# Mutations in a minibinder modelled against a cohesin domain-containing protein

The target was a cohesin domain-containing protein from a marine sediment metagenome.

Target sequence: MPGFEPQTDIGIVVVPLDAALETTPTVVEVALLGCPVGANMQIELLSVGFRTNTLPVDSAGTGTILVDIEFIDSSGSPDVSNLLANYDVEAATVLIYNSVWRGSQIMEAGDVINAEVASDGTHNTASEGAALIVEYRVLRHS

Starting binder sequence: DLYDELASYFSEEQLEEIKDQIKDIFEEAGFNVKDIELDIYAFEKFLALVFYIESEDGREAELDIMFDKNGRPLYILIVIDGRLYQIYIKRNQ

Computed backbone of the complex, before any changes:
């Protein structure tokens, strides 16, 4: 990692998705990261990754599970934007980190990074250990 | 409207119980709670209960509970000493 400013902290959040990867056709929203409403700070989203021990199983072989990573601007317009759309969970390599998105998204008070998980399929065995891995930096105002 | 909808989910008794739970958690962590103030913030897609916590020795902390428009809680944020902690709400099957 590059060098840090003395008041800048890197954080890692692991957000379990096992229940969101259910075996029925669903659309589920999972909040990944929020910026505090009252504190005098900003959050910079740096990356989102995916990991799982096992993939969900679809005996028919036709279903998909797609993840959108969304930025929800609590005060701006447009209100919701995609940082990345249609990440295919089944394309992941098991047991390792899979990069979903990398960049820089500044979050202001009340902003949210959200995952929208859409299953259209007939998956009949749930994944084990599925999670999104979120890396962020706290930026403080002086 | 969003304020009215969120307020319909919580009685004064429930809010006081939440404050008591916050006080217990913070005091177990060594934060002697003097006062807890609540503000409600309405955003276009979210509502927030924001608890401002003051210690007896003048330190300040914040705890946010974020809700969607259907009143479903999404996550809890805690800020203590400039550090952010996020608690995810476990989904039941």
């Amino acid at each position: 990692m590059p060098g840090f400013e003395p008041q800048t902290d890197i954080g890692i959040v692991v957000v379990p998705l096992d229940a969101a990867l259910e075996t029925t056709p669903t659309v589920v929203e999972v909040a990944l990261l929020g910026c505090p409403v009252g504190a005098n700070m900003q959050i910079e989203l740096l990356s989102v990754g995916f990991r799982t021990n096992t993939l969900p199983v679809d005996s028919a072989g036709t279903g998909t599970i797609l993840v959108d990573i969304e930025f929800i601007d609590s005060s701006g317009s447009p209100d919701v934007s995609n940082l990345l759309a249609n990440y295919d969970v089944e394309a992941a390599t098991v047991l390792i980190y899979n990069s979903v998105w990398r960049g820089s998204q500044i979050m202001e008070a009340g902003d949210v990074i959200n995952a929208e998980v859409a299953s259209d399929g007939t998956h009949n065995t749930a994944s084990e250990g599925a999670a999104l891995i979120v890396e962020y930096r706290v930026l403080r105002h002086s | 409207d969003l304020y009215d909808e969120l307020a319909s989910y919580f009685s004064e008794e429930q809010l006081e119980e939440i404050k008591d739970q916050i006080k217990d958690i913070f005091e177990e962590a060594g934060f002697n709670v003097k006062d807890i103030e609540l503000d409600i913030y309405a955003f276009e897609k979210f509502l927030a209960l924001v608890f401002y916590i003051e210690s007896e020795d003048g330190r300040e902390a914040e705890l946010d509970i974020m809700f969607d428009k259907n009143g479903r809680p999404l996550y809890i944020l805690i800020v203590i000493d400039g550090r952010l902690y996020q608690i995810y709400i476990k989904r039941n099957q």

Nothing was measured in the laboratory; every structure and every effect came from computational prediction.

## Candidate 1

This variant of the starting design, the initial template, changed glutamate 62 to glutamine, glycine 82 to valine and tyrosine 88 to phenylalanine. The predicted verdict was strongly destabilizing for binding. No reliable complex emerged. In the template, Glu62 in strand 3 had hydrogen-bonded to the backbone of target Val37, Gly38 and Ala39, while loop residues Gly82 and Tyr88 bonded to target Arg140 and Leu32, respectively. Losing a charge, glycine's flexibility or a hydroxyl could each have disturbed these bonds.

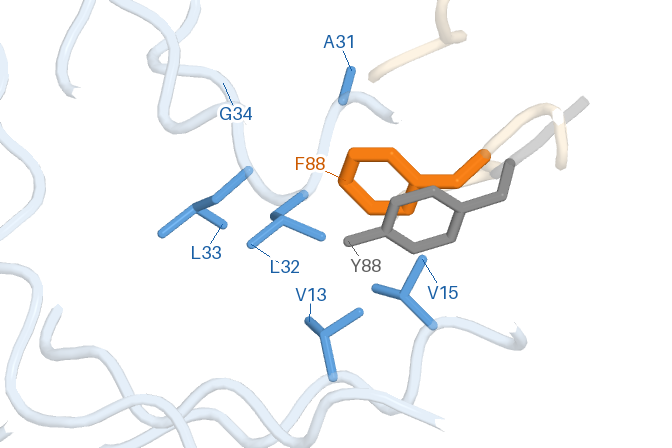
Tyrosine 88 to phenylalanine, overlaid on the template's pose near target Val13, Val15 and Leu32, with the old side chain gray, the new one orange and target residues blue. In every panel, a dashed line is a polar contact in that particular model; only those that persist from model to model count as bonds in the text.

## Candidate 2

On the computed evidence, glutamate 44 to aspartate was a non-event for binding. The binder's loop residue Glu44 had no persistent target contact. Asp44 lay near the like-charged target Asp79, but any repulsion appeared minor, and the template was kept.

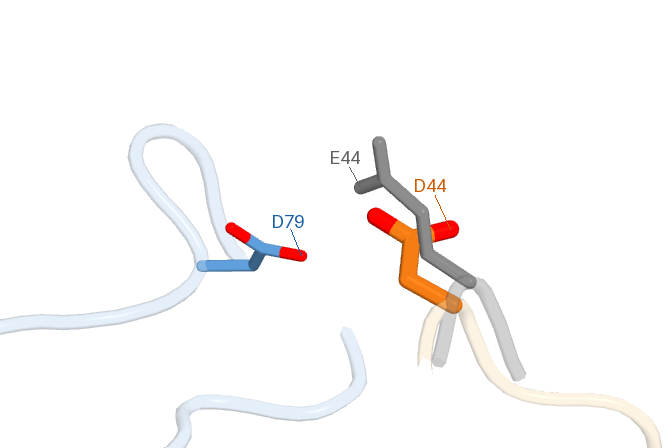
Glutamate 44 to aspartate, with target Asp79.

## Candidate 3

Once leucine 84 to phenylalanine and arginine 91 to glutamine were introduced, the predicted interaction was strengthened, and this candidate became the template. In strand 5, Leu84 had rested against target Pro36, Ile43 and Tyr136. Phe84 also reached Met41 and Val138, suggesting that the larger ring filled this hydrophobic patch better, although it was not tested alone. Loop residue 91 lost its glancing contact with target Val28, and binder Tyr88 exchanged target Val13 and Leu32, hydrogen bond included, for Pro16.

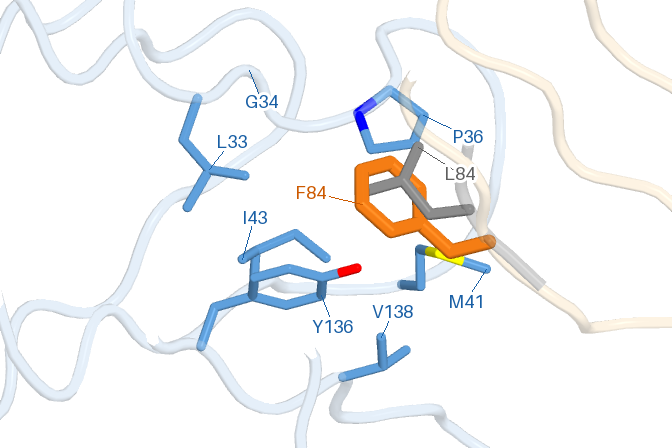
Leucine 84 to phenylalanine, with target Pro36, Met41, Ile43, Tyr136 and Val138.

## Candidate 4

The change was phenylalanine 84 to glutamine, and the predicted verdict was strongly destabilizing. No dependable binding pose remained, and the template stood. A polar amide was probably a poor substitute for the ring against the largely nonpolar patch around target Pro36, Ile43 and Tyr136.

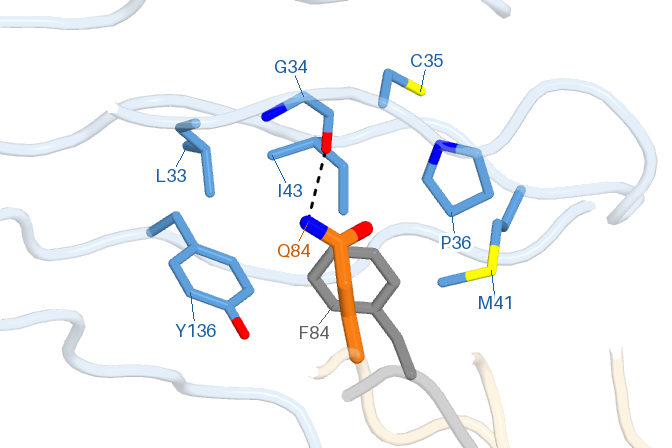
Phenylalanine 84 to glutamine, with target Pro36, Met41, Ile43 and Tyr136.

## Candidate 5

As modelled, leucine 77 to serine made little difference to binding and was not retained. Leu77, in strand 4, had lain against target Gly34, Cys35 and Pro36, whereas the small, polar serine made no lasting contact. New interactions elsewhere, including a salt bridge from binder Lys45 to target Glu116, may have offset the loss.

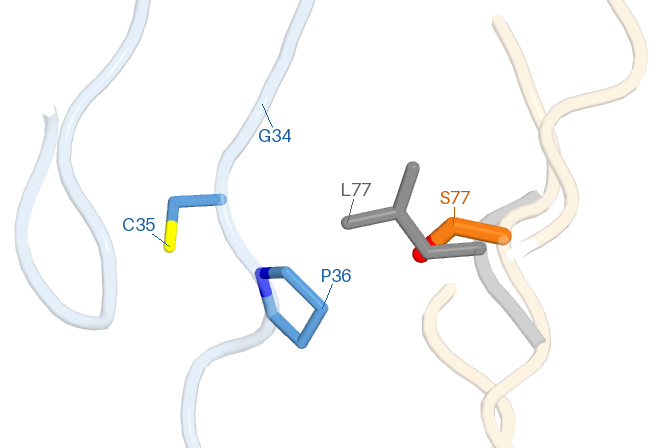
Leucine 77 to serine, with target Gly34, Cys35 and Pro36.

## Candidate 6

With lysine 45 changed to arginine, the predicted interaction was greatly strengthened, and the mutation entered the template. The binder's loop residue Lys45 had formed salt bridges with target Glu29 and Glu70. Arg45 instead paired with Asp79 and lay against Ile72 and Val80. Its broad, flat guanidinium group plausibly suited a site offering both a negative charge and nonpolar surface. Binder Asp64, Met66 and Tyr75 also gained packing against target Val37, Gly110 and Val112, respectively.

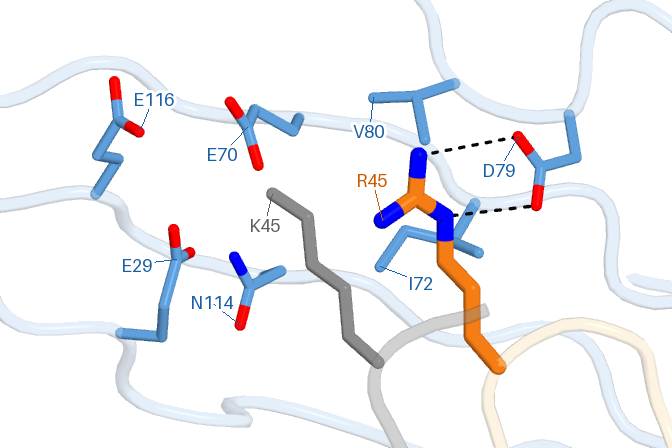
Lysine 45 to arginine, with target Glu29, Glu70, Ile72, Asp79 and Val80.

## Candidate 7

This variant combined alanine 7 to methionine, glutamate 44 to lysine and aspartate 68 to asparagine. The computed verdict was neutral, leaving the template unchanged. Binder positions 7, in helix 1, and 68, in a loop, had no steady target contact before or after. Lys44 touched target Asp79 as glutamate had, without apparent benefit from the charge reversal.

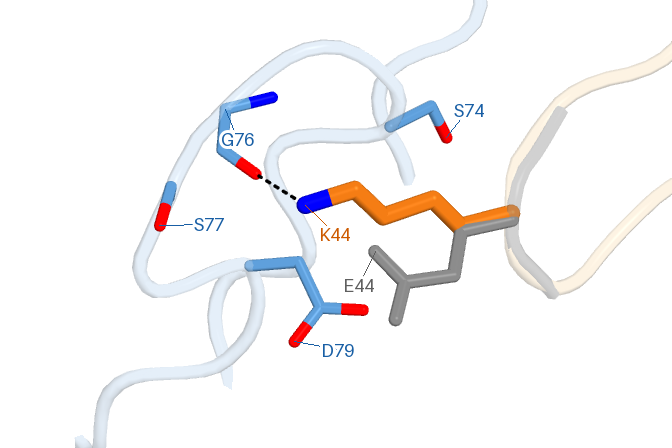
Glutamate 44 to lysine, with target Ser74, Gly76, Ser77 and Asp79.

## Candidate 8

By the prediction, phenylalanine 84 to methionine was a loss for binding, so phenylalanine stayed. Met84 kept contact with target Pro36, Ile43 and Tyr136 and added a backbone hydrogen bond to Tyr136, but no longer reached Leu33 or Val138. Hydrophobicity alone seemed insufficient, as the slender, flexible chain covered less of the patch than the ring.

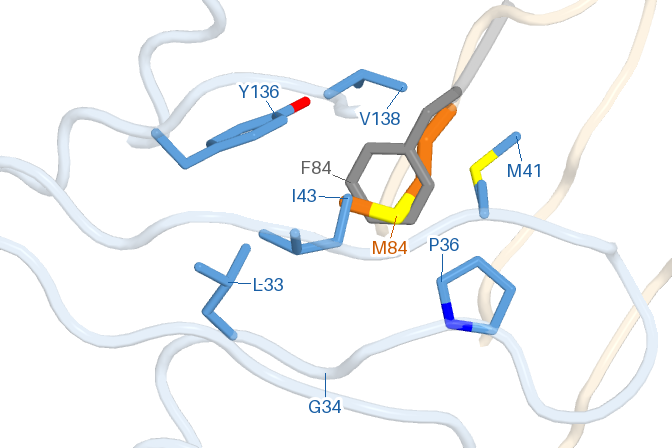
Phenylalanine 84 to methionine, with target Leu33, Pro36, Ile43, Tyr136 and Val138.

## Candidate 9

Once tyrosine 41 to valine and arginine 72 to asparagine were introduced, the predicted interaction remained much as in the template, which was kept. In strand 1, Val41 met target Val37 just as tyrosine had, so a small nonpolar group apparently sufficed. Binder loop position 72 had no persistent target contact with either side chain.

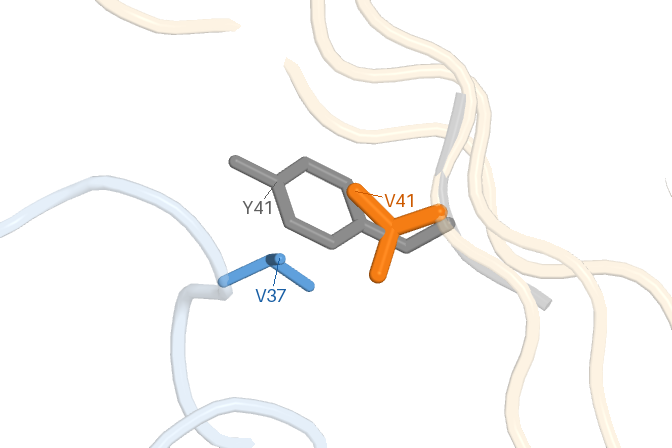
Tyrosine 41 to valine, with target Val37.

## Candidate 10

The mutation was glutamine 86 to arginine, and the predicted verdict was severely destabilizing. It yielded no credible complex and was dropped. Gln86, in strand 5, had hydrogen-bonded to the backbone of target Leu32 and Gly34 while resting on Leu33. Its neutral amide could both donate and accept hydrogen bonds, whereas the longer, charged arginine could only donate and may not have fitted.

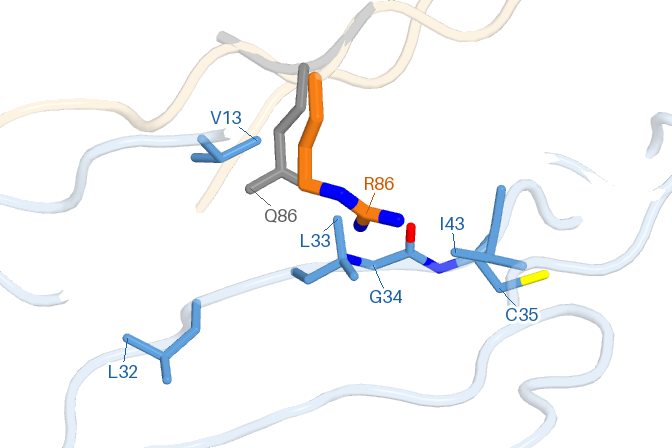
Glutamine 86 to arginine, overlaid on the template's pose near target Leu32, Leu33 and Gly34.

## Candidate 11

In the model, phenylalanine 46 to tyrosine was neither a gain nor a loss for binding, and it was not adopted. Either ring at this binder loop position sat against target Ile72 and Val112. The added hydroxyl appeared to be tolerated, although binder Met66 lost contact with target Gly110.

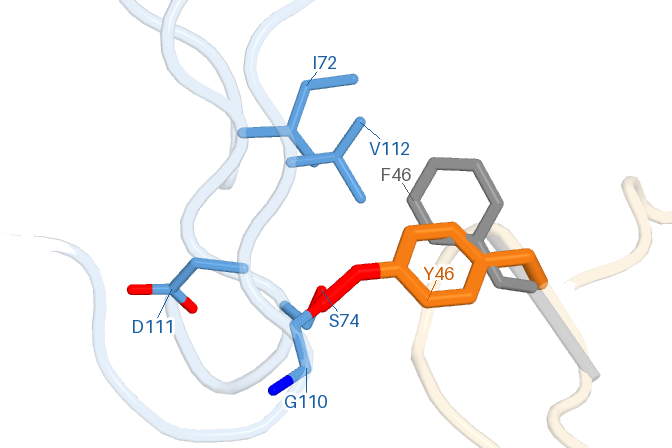
Phenylalanine 46 to tyrosine, with target Ile72, Gly110 and Val112.

## Candidate 12

After glutamate 44 to tyrosine, arginine 45 to lysine and glutamate 62 to aspartate, the predicted interaction was badly undermined, and the template stood. Tyr44 moved from target Asp79 to Pro78 and Val80. Lys45 paired with target Glu29, abandoning Ile72, Asp79 and Val80 and reversing an earlier large gain. Asp62 still touched target Gly38 but lost the hydrogen bonds to the backbone of Val37 through Ala39, presumably because it was too short. The separate contributions were not resolved.

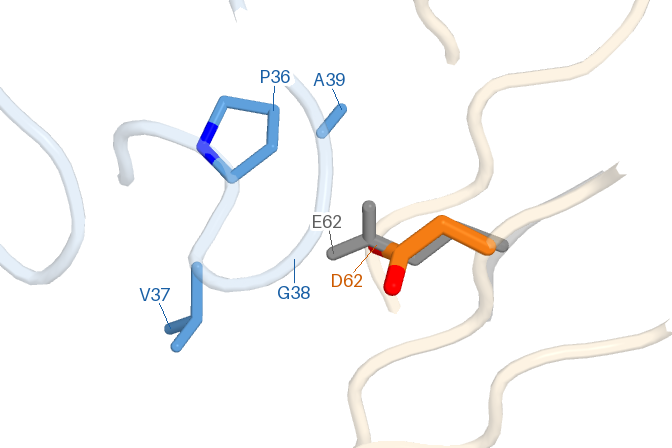
Glutamate 62 to aspartate, with target Val37, Gly38 and Ala39.

## Candidate 13

This variant paired glutamate 44 to lysine with phenylalanine 46 to tyrosine. The predicted verdict was neutral, and neither was carried forward. Binder Tyr46 preserved the packing against target Ile72 and Val112, and Lys44 now formed a salt bridge with target Asp79. That bridge may have added little because binder Arg45 already paired with the same carboxylate.

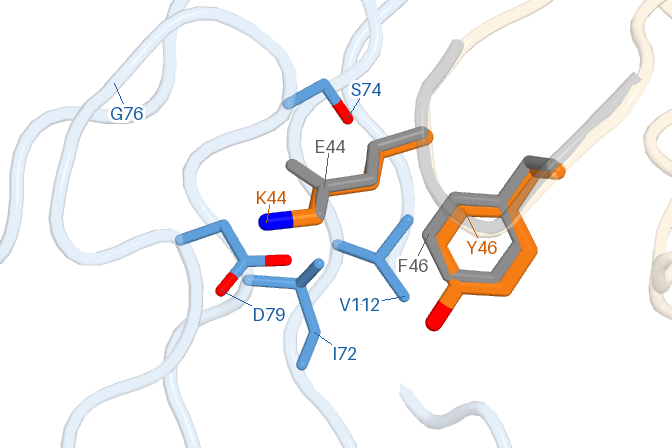
Glutamate 44 to lysine and phenylalanine 46 to tyrosine, with target Ile72, Asp79 and Val112.

## Candidate 14

Judged computationally, alanine 7 to methionine alone was a non-event for binding. Neither side chain at this position in the binder's helix 1 engaged the target, consistent with candidate 7, and the template was unchanged.

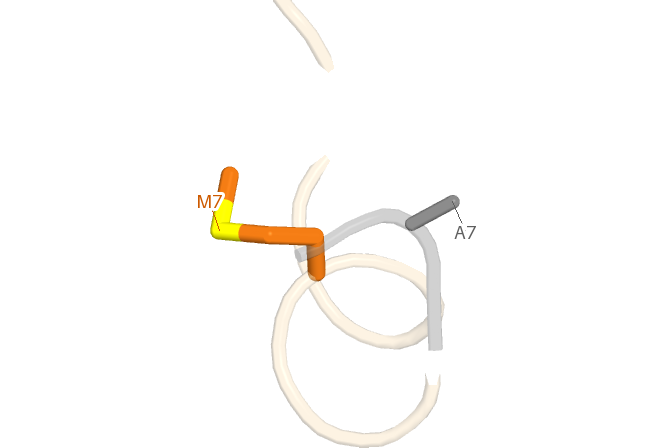
Alanine 7 to methionine, with no target residue near enough to be drawn.

## Candidate 15

Once aspartate 64 to isoleucine, tyrosine 88 to phenylalanine and glutamine 91 to methionine were introduced, the predicted interaction was severely undermined. No reliable pose was found, and the template was kept. Asp64, in strand 3, had hydrogen-bonded to the backbone of target Val37, which an isoleucine side chain could not do. Tyr88 had rested on target Val15 and Pro16, and Gln91 only grazed Ala19. Losing the Asp64 bond was a plausible cause, but phenylalanine 88 had also featured in candidate 1 and could not be excluded.

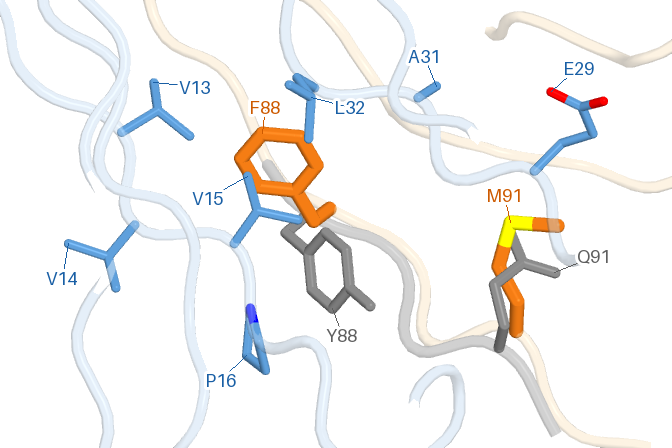
Tyrosine 88 to phenylalanine and glutamine 91 to methionine, overlaid on the template's pose near target Val15, Pro16 and Ala31.

## Candidate 16

The changes were tyrosine 41 to valine, glutamate 44 to lysine and arginine 72 to asparagine. The predicted verdict was stabilizing, and this candidate became the template. Val41 retained contact with target Val37, and Asn72 made no steady contact. Lys44 still touched target Asp79 and added a hydrogen bond to the Gly76 backbone. Binder Leu74 and Gln91 gained contact with target Ala31, the latter also through a hydrogen bond. These mutations had all appeared in neutral candidates, so the gain seemed to depend on their combination, for reasons the contacts left unclear.

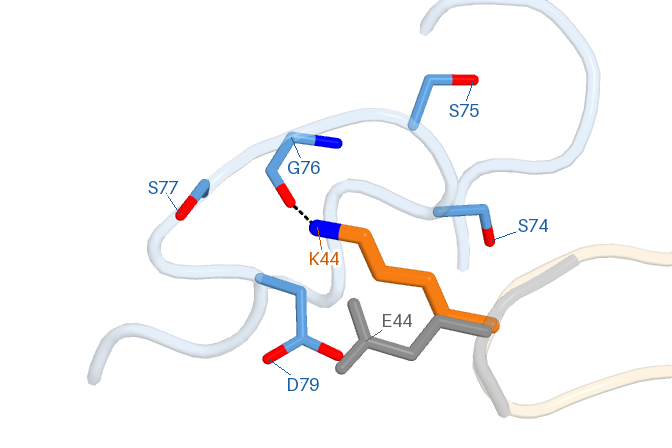
Glutamate 44 to lysine, with target Ser74, Ser75, Gly76, Ser77 and Asp79.

## Candidate 17

On the computed evidence, tyrosine 75 to histidine, phenylalanine 84 to leucine and glutamine 93 to isoleucine were together a large loss for binding, and none was kept. In strand 4, His75 held target Val112 but lost Ala31 and Gly34, while Leu84 lost target Leu33 and Val138. The terminal Ile93 shifted from target Val28 to Ala20, Leu21 and Thr24. Binder Tyr88 regained its bond to target Leu32, but Gln91 lost its bond to Ala31. Reduced coverage by the smaller side chains at 75 and 84 offered a likely, though unisolated, explanation.

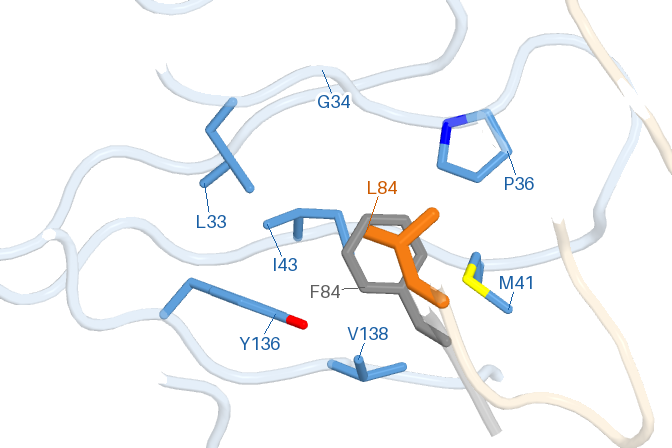
Phenylalanine 84 to leucine, with target Leu33, Pro36, Ile43, Tyr136 and Val138.

## The resulting design and the target's preferences

Candidate 16 was the best design overall, with a confidently modelled interface and far better predicted binding than the start. It carried tyrosine 41 to valine, glutamate 44 to lysine, lysine 45 to arginine, arginine 72 to asparagine, leucine 84 to phenylalanine and arginine 91 to glutamine.

Final binder sequence: DLYDELASYFSEEQLEEIKDQIKDIFEEAGFNVKDIELDIVAFKRFLALVFYIESEDGREAELDIMFDKNGNPLYILIVIDGRFYQIYIKQNQ

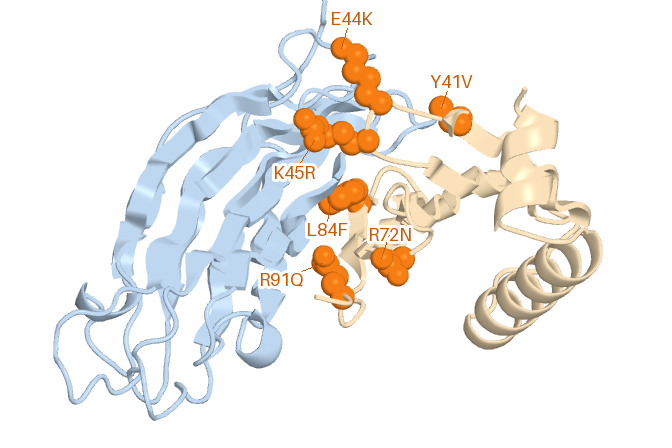
The whole final complex, with the target pale blue, the binder pale orange and side chains differing from the start as orange spheres.

The predictions most clearly favored a large aromatic residue at binder position 84, covering target Leu33, Pro36, Ile43, Tyr136 and Val138, and arginine at 45, combining a salt bridge to target Asp79 with packing on Ile72 and Val80. They also favored keeping the polar side chains that bonded to the target's backbone from Leu32 to Ala39: Gln86 and, on evidence from combined mutations only, Glu62 and Asp64. Retaining Tyr75 and Tyr88 was supported in the same indirect way.

Elsewhere the models were more permissive, accepting phenylalanine or tyrosine at binder position 46, tyrosine or valine at 41, and serine at 77. Lysine at 44 helped only alongside the mutations at 41 and 72. The predictions argued against slimmer or polar side chains at 84, lysine at 45, arginine at 86, and replacements that shortened or removed the carboxylates reaching for the target's backbone.